Designing a minibinder against a bacterial DNA-binding protein

The target was a bacterial DNA-binding protein, or possibly one domain of it. Its binding site consisted mainly of strands and neighbouring loops, which the binder, an 86-residue miniprotein, met with two helices. All structures and binding outcomes described here were computed rather than measured.

Target sequence: MEKKMYVELPPFTGRNVPIKEIARAMGKDPHYVRLAIQQGAVKFGVAMKVGDASEFSYYCPDRKVWEETGYFRDVTKEKAHA

Starting binder sequence: SSPEERLQRRNARKILRKIRRNLRKLIRMIRGGKDITPQMVKDVIDIAKKMVSSIRPYVKPTDKYLVQVLRLIAELERLKAELEAQ

In silico complex, binder last:
């Protein structure tokens, strides 16, 4: 099944989607999502680790996350309420 | 500019600064004699290019952070070639 919108696309902002949000949307724990990104099992994110850093840095742009999982959160409405 | 455009630019610049910090760190490690292989450099360059590709629509081609990141990628390409020649 295609996950395309026929009327309009979400208002993507290039937001880096937190791993916890993605995990929740996929029904997975965050550890699963991190490993999937590191191993290239998903295309929505990249992981960068430089030198002897203890942890990876992740970048999961909202457009790619939506394209692969259907998840999108419009944070512009939430900022307007703050 | 619209609220969406301002947020897009802000998000892109956040990622650009993160990339810049990581690339600068890698350069310092290589120049400092750390045990960095050409493959490790290639992997970081490839990831940085993917990140840049994702944010490029949200900044001008002349954005100072974008220019800085592209220059750092070019420098890493040169350092990788030097490591390969050793």
């Amino acid at each position: 099944m295609e996950k395309k919108m026929y009327v309009e696309l979400p208002p993507f902002t290039g937001r880096n989607v937190p791993i916890k949000e993605i995990a929740r949307a996929m029904g997975k724990d965050p550890h699963y999502v991190r490993l999937a990104i590191q191993q290239g099992a998903v295309k929505f994110g990249v992981a960068m680790k430089v030198g002897d850093a203890s942890e990876f840095s992740y970048y999961c742009p909202d457009r790619k996350v939506w394209e692969e999982t259907g998840y999108f959160r419009d944070v512009t409405k939430e900022k307007a309420h703050a | 500019s619209s609220p969406e455009e301002r947020l897009q630019r802000r998000n892109a610049r956040k990622i650009l600064r993160k990339i810049r910090r990581n690339l600068r760190k890698l350069i310092r490690m290589i120049r400092g004699g750390k045990d960095i292989t050409p493959q490790m450099v290639k992997d970081v360059i490839d990831i940085a290019k993917k990140m840049v590709s994702s944010i490029r629509p949200y900044v001008k081609p002349t954005d100072k952070y974008l220019v800085q990141v592209l220059r750092l990628i070019a420098e890493l390409e040169r350092l990788k070639a030097e490591l390969e020649a050793q």

In the starting model, binder helix 1 ran from the target loop at F12, T13 and G14 to the loop at V50 and G51. Helix 2 lay over the target's hydrophobic strand residues V46, M48 and Y59. Each candidate was made from the incumbent, the best design up to that point, and was compared with it.

1. Checked in silico, M29H+A48E looked like a large downgrade. Binder M29 had rested against target G51, and binder A48 had only grazed target M48. The candidate yielded no reliable bound structure, so its new contacts were unknown. A charged glutamate beside a hydrophobic methionine may have been costly, but the effects of the two edits could not be separated.

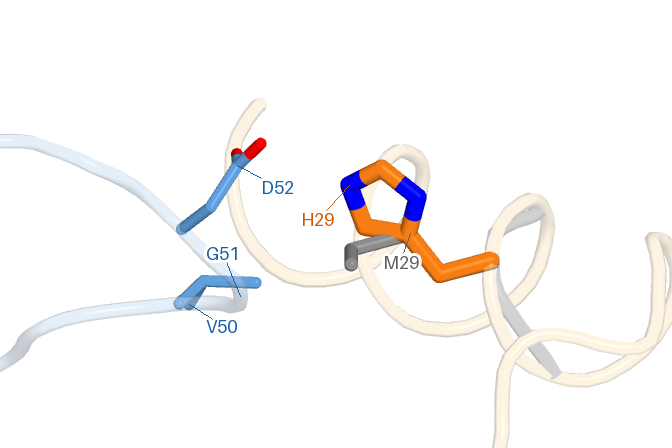
M29H is overlaid on the earlier design's pose near target V50, G51 and D52, with the old side chain gray, the new one orange and the target's residues blue. In every panel, a dashed line is a polar contact in that particular model; only those that persist from model to model count as bonds in the text.

2. Carrying N11W+I15H, the binder was predicted to attach far less firmly. Binder N11 had hydrogen-bonded to both the backbone and the side chain of target T13, while binder I15 had leaned on target Y59. The candidate could not be placed with confidence. Tryptophan cannot reproduce the bonding of a small amide, and histidine is more polar than isoleucine, so either edit could have been responsible.

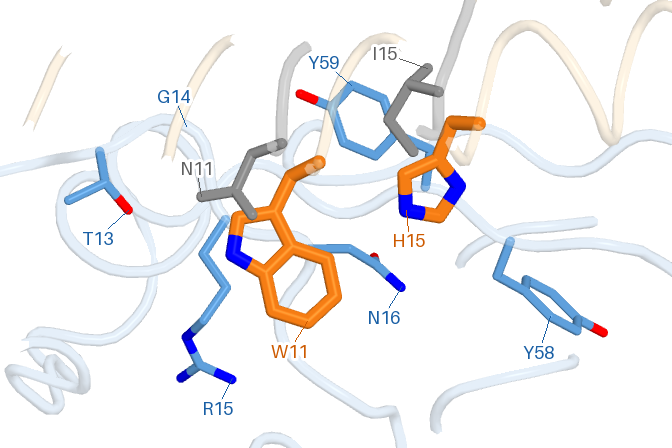
N11W+I15H is shown with target T13, G14, R15, N16, Y58 and Y59.

3. Y58I, within the binding region of helix 2, strongly disfavored predicted binding. The binder's tyrosine had covered target T13 and G14, and with isoleucine no dependable complex emerged. Glycine leaves the loop backbone exposed, and a flat ring probably lay against that surface better than a shorter, branched side chain could.

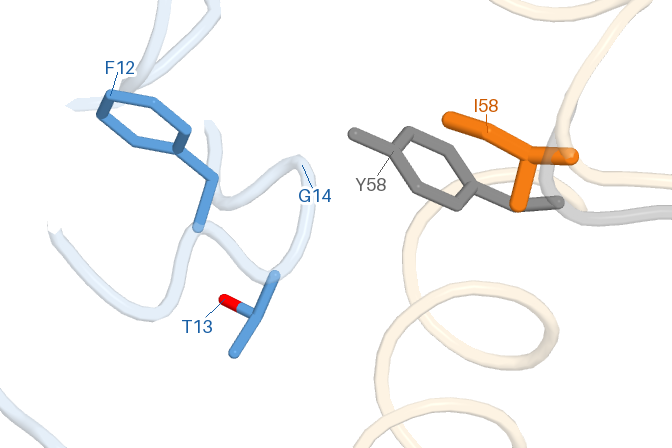
Binder edit Y58I is shown beside target F12, T13 and G14.

4. As a result of M29E, computed affinity fell. Binder M29 had touched target G51, but the binding arrangement with glutamate was uncertain. The edit replaced a flexible nonpolar side chain with a negative charge near target D52, so lost packing and repulsion were both plausible causes.

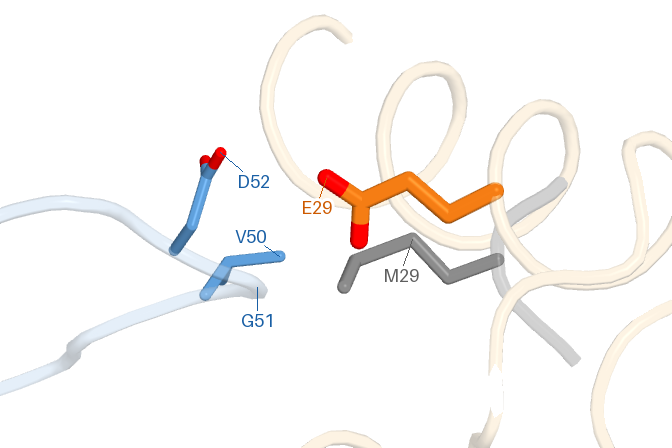
M29E is shown with target V50, G51 and D52.

5. Once L7F+R10P was made, the modelled interaction was severely undermined. Binder L7 had sat against target T13, whereas binder R10 had no lasting contact, and the candidate found no convincing position. Proline lacks the backbone amide hydrogen that a helix needs and may have distorted helix 1, although the bulkier phenylalanine could also have contributed.

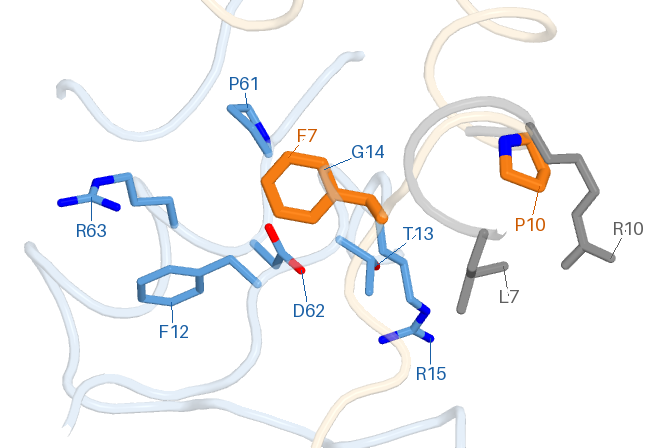
L7F+R10P is overlaid on the earlier pose near target F12 to R15 and P61 to R63.

6. When checked computationally, N11T+N22F appeared to be a major step down. Binder N11 had supplied hydrogen bonds to target T13, and binder N22 had lain against target M48 and V50. No trustworthy complex was obtained. Threonine may have been too short to keep those bonds, or phenylalanine too large for its space despite the hydrophobic neighbours.

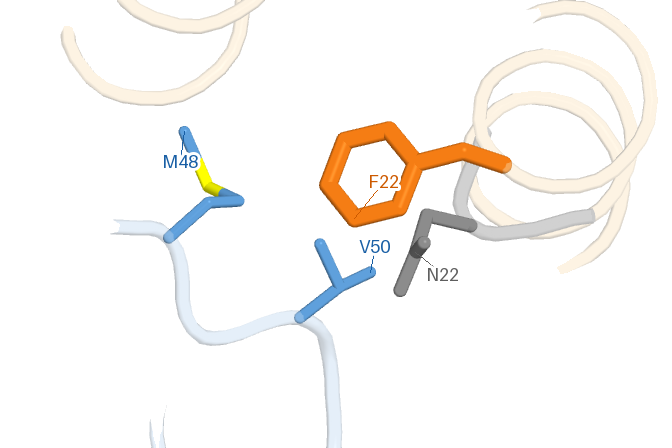
N22F is shown beside target M48 and V50.

7. With I47A+I55V, the binder was expected to attach much more firmly, and this candidate became the incumbent. Binder I47 had touched target V46 and M48, and alanine retained only the M48 contact. Binder V55 met target Y59 as isoleucine had, while binder V44 newly reached target M48. Smaller side chains may have let helix 2 settle closer to the strands, but neither edit could be credited alone.

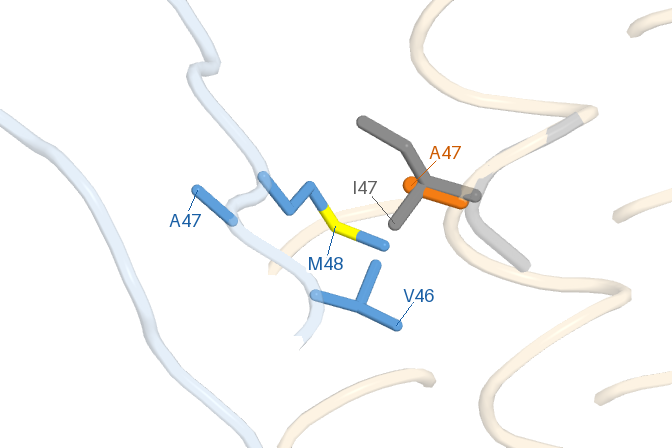
Binder edit I47A is shown with target V46, A47 and M48.

8. E4L, at the edge of the binding region, favored predicted binding and was carried forward. Binder E4 had made no persistent contact, whereas leucine brushed target P11, F12 and T13. Elsewhere, binder S54 lost its contact with target Y59. A nonpolar side chain plausibly suited this stretch of loop better than a charge, though such light contact explained the gain only partly.

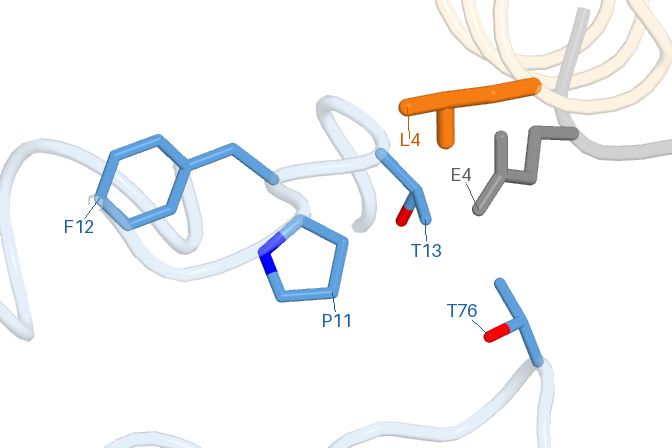
E4L is shown with target P11, F12, T13 and T76.

9. As a result of I15Q, much of the predicted affinity was lost. Binder I15 had pressed against target Y59, and the glutamine variant could not be positioned reliably. The incumbent apparently depended on nonpolar packing against that aromatic ring, which a polar amide supplied poorly.

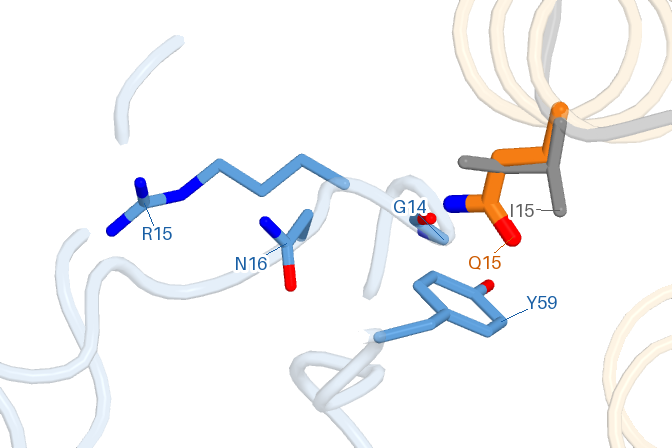
I15Q is overlaid on the earlier pose near target G14, R15, N16 and Y59.

10. Once Q8L+K25L was introduced, the computed interaction was greatly weakened. Binder Q8 had hydrogen-bonded to the backbone of target F12 and touched T13. Binder K25 had lain along target V50 and formed a salt bridge with target D52. The new contacts were unresolved, but leucine can make neither polar interaction, so either loss might have mattered.

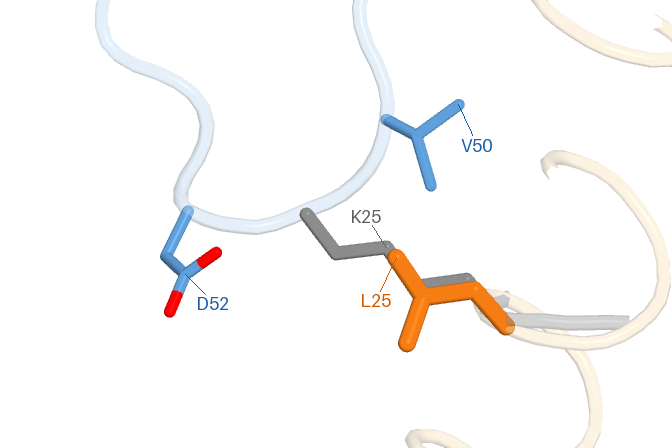
K25L is overlaid on the earlier pose beside target V50 and D52.

11. Assessed in silico, L7E+N11D looked about level with the incumbent, which was retained. Binder position 7 shifted its contact from target T13 to T76. Binder D11 kept a hydrogen bond to the side chain of target T13, lost the one to its backbone, and nestled against T13 and R15. Binder L4, S54 and Y58 gained contacts with target P11, Y59 and T13, respectively, while S54 lost a hydrogen bond to target K64. The gains and losses seemed to cancel.

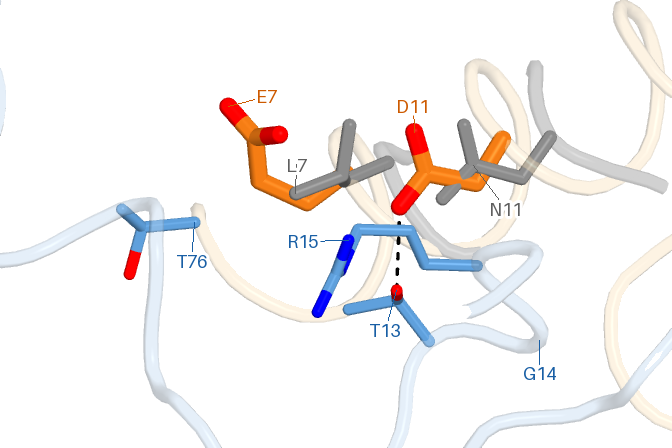
L7E+N11D is shown with target T13, G14, R15 and T76.

12. Bearing L4A+A47T, the binder was predicted to hold the target far less firmly. Alanine at binder position 4 gave up the light contact with the target's P11 loop. Binder T47 touched target V46 as well as M48, as isoleucine once had. Binder V44 lost target V50, although binder I15 and S54 gained target N16 and Y59, respectively. The result was consistent with a preference for a small residue at position 47, but removing the leucine could also have contributed.

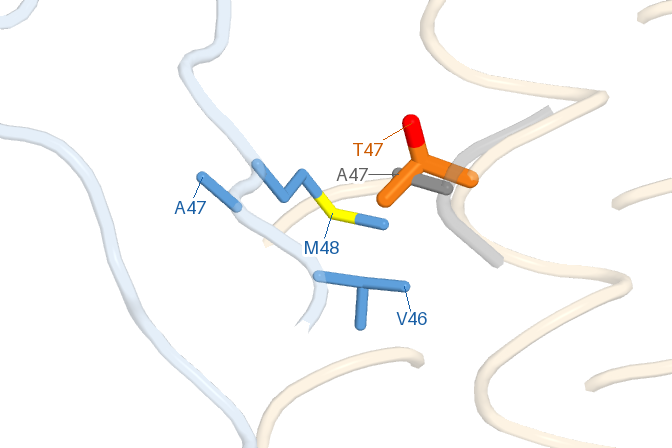
Binder edit A47T is shown with target V46, A47 and M48.

13. A48F+S54M, in the binding region of helix 2, heavily disfavored modelled binding. Binder F48 engaged target M48 and V50, where alanine had only skimmed M48. Binder M54 kept serine's contact with target P61 and added V46 and Y59, but gave up the hydrogen bond to K64. Meanwhile, binder N22 lost target M48, and binder K25 and L26 lost target V50. The phenylalanine may have crowded helix 1 off this patch, although it was not tested alone.

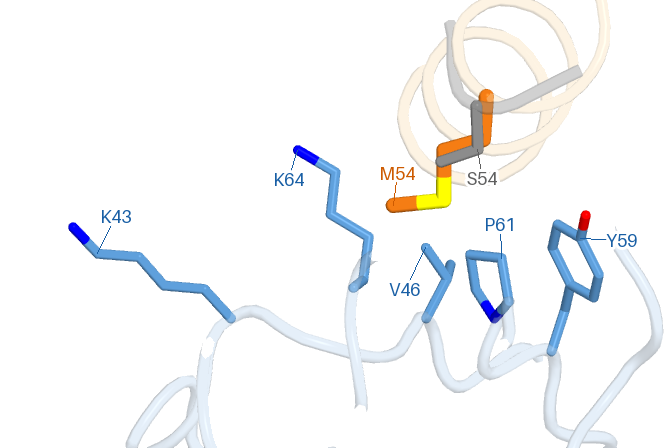
S54M is shown with target K43, V46, Y59, P61 and K64.

14. As a result of I15Q+S54W, predicted affinity was gained, and both edits entered the incumbent. Binder Q15 still met target Y59. Binder S54 had touched target P61 and hydrogen-bonded to K64, whereas tryptophan spread across target F44, G45, V46, Y59, P61 and K64. Binder L4 and Y58 also gained contacts with target P11 and G14, respectively. Because I15Q alone had done much worse on the same background in candidate 9, the improvement pointed to S54W, whose broad ring presumably more than replaced the isoleucine's packing.

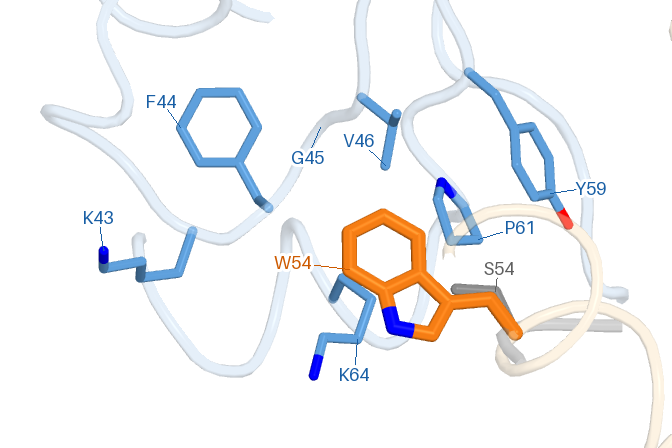
S54W is shown with target K43, F44, G45, V46, Y59, P61 and K64.

15. Once Q15W+K50F was made, the predicted interaction was sharply weakened. Binder W15 kept target Y59 and added N16, but binder F50 lost the contact that lysine had made with target V46, and binder Y58 lost target G14. The large ring at position 15 may have disturbed the fit at the loop, or the lysine's long aliphatic stem may have been needed.

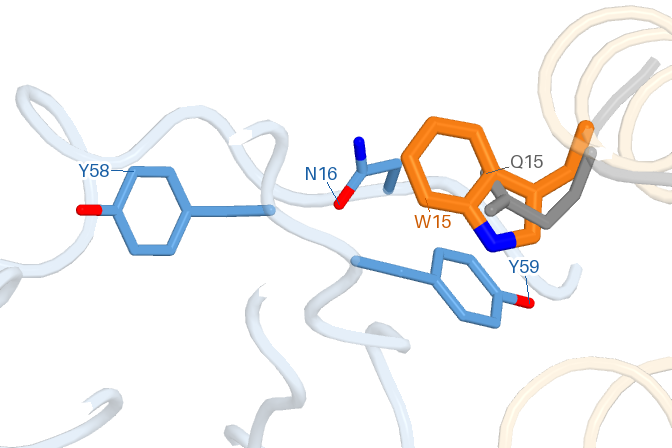
Q15W is shown with target N16, Y58 and Y59.

16. Checked by computation, A47E looked like a severe downgrade and was not kept. Binder A47 had fitted against target M48, and the glutamate variant had no well-defined bound position. A larger, charged side chain probably fitted poorly on this hydrophobic strand, in keeping with the poorer predictions for designs with isoleucine or threonine there.

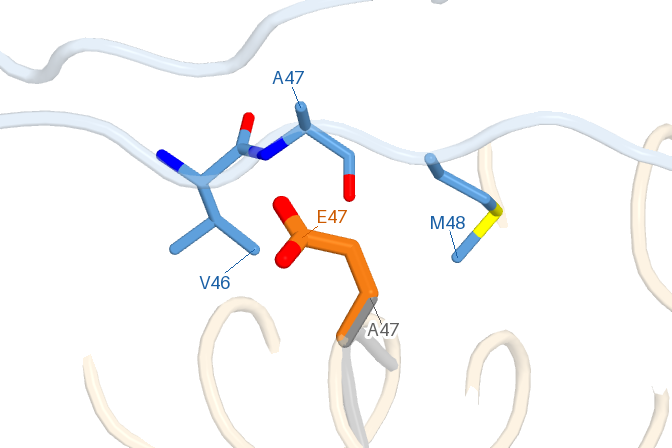
Binder edit A47E is overlaid on the earlier pose near target V46, A47 and M48.

The best design overall was candidate 14, which carried E4L+I15Q+I47A+S54W+I55V relative to the start. It was predicted to bind far better than the starting binder, and its interface was modelled with confidence.

Final binder sequence: SSPLERLQRRNARKQLRKIRRNLRKLIRMIRGGKDITPQMVKDVIDAAKKMVSWVRPYVKPTDKYLVQVLRLIAELERLKAELEAQ

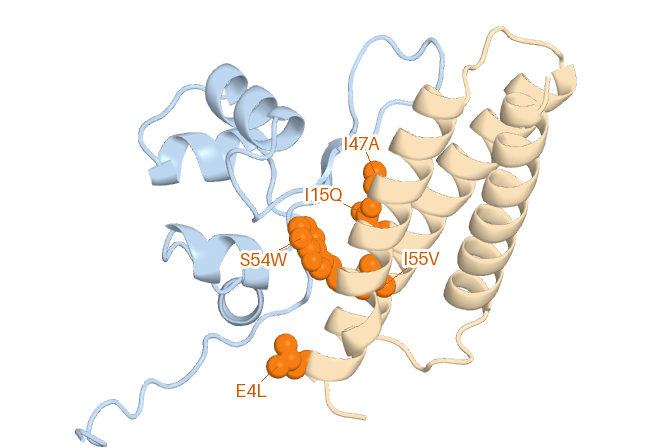
The whole final complex is shown with the target pale blue, the binder pale orange and the side chains that differ from the start as orange spheres.

The predictions favored a binder that covered the target's hydrophobic strand residues V46, M48 and Y59 with side chains of well-matched size. On binder helix 2, this meant a broad aromatic ring at position 54, a small alanine at 47, nonpolar V44, M51 and V55, and the long side chain of K50. Binder position 15 accepted glutamine alongside W54, but otherwise favored isoleucine.

At the target's T13 loop, the favored binder offered leucine at position 4, hydrogen-bonding side chains at 8 and 11, and tyrosine at 58, while positions 7 and 11 tolerated a pair of acidic residues. Around target V50 and G51, it kept binder N22, K25, L26 and M29. The predictions argued against glutamate at binder positions 29 and 47 and isoleucine at 58. Less certainly, because these edits came in pairs, they also discouraged proline in helix 1 and bulky rings at binder positions 11, 15, 22, 48 and 50.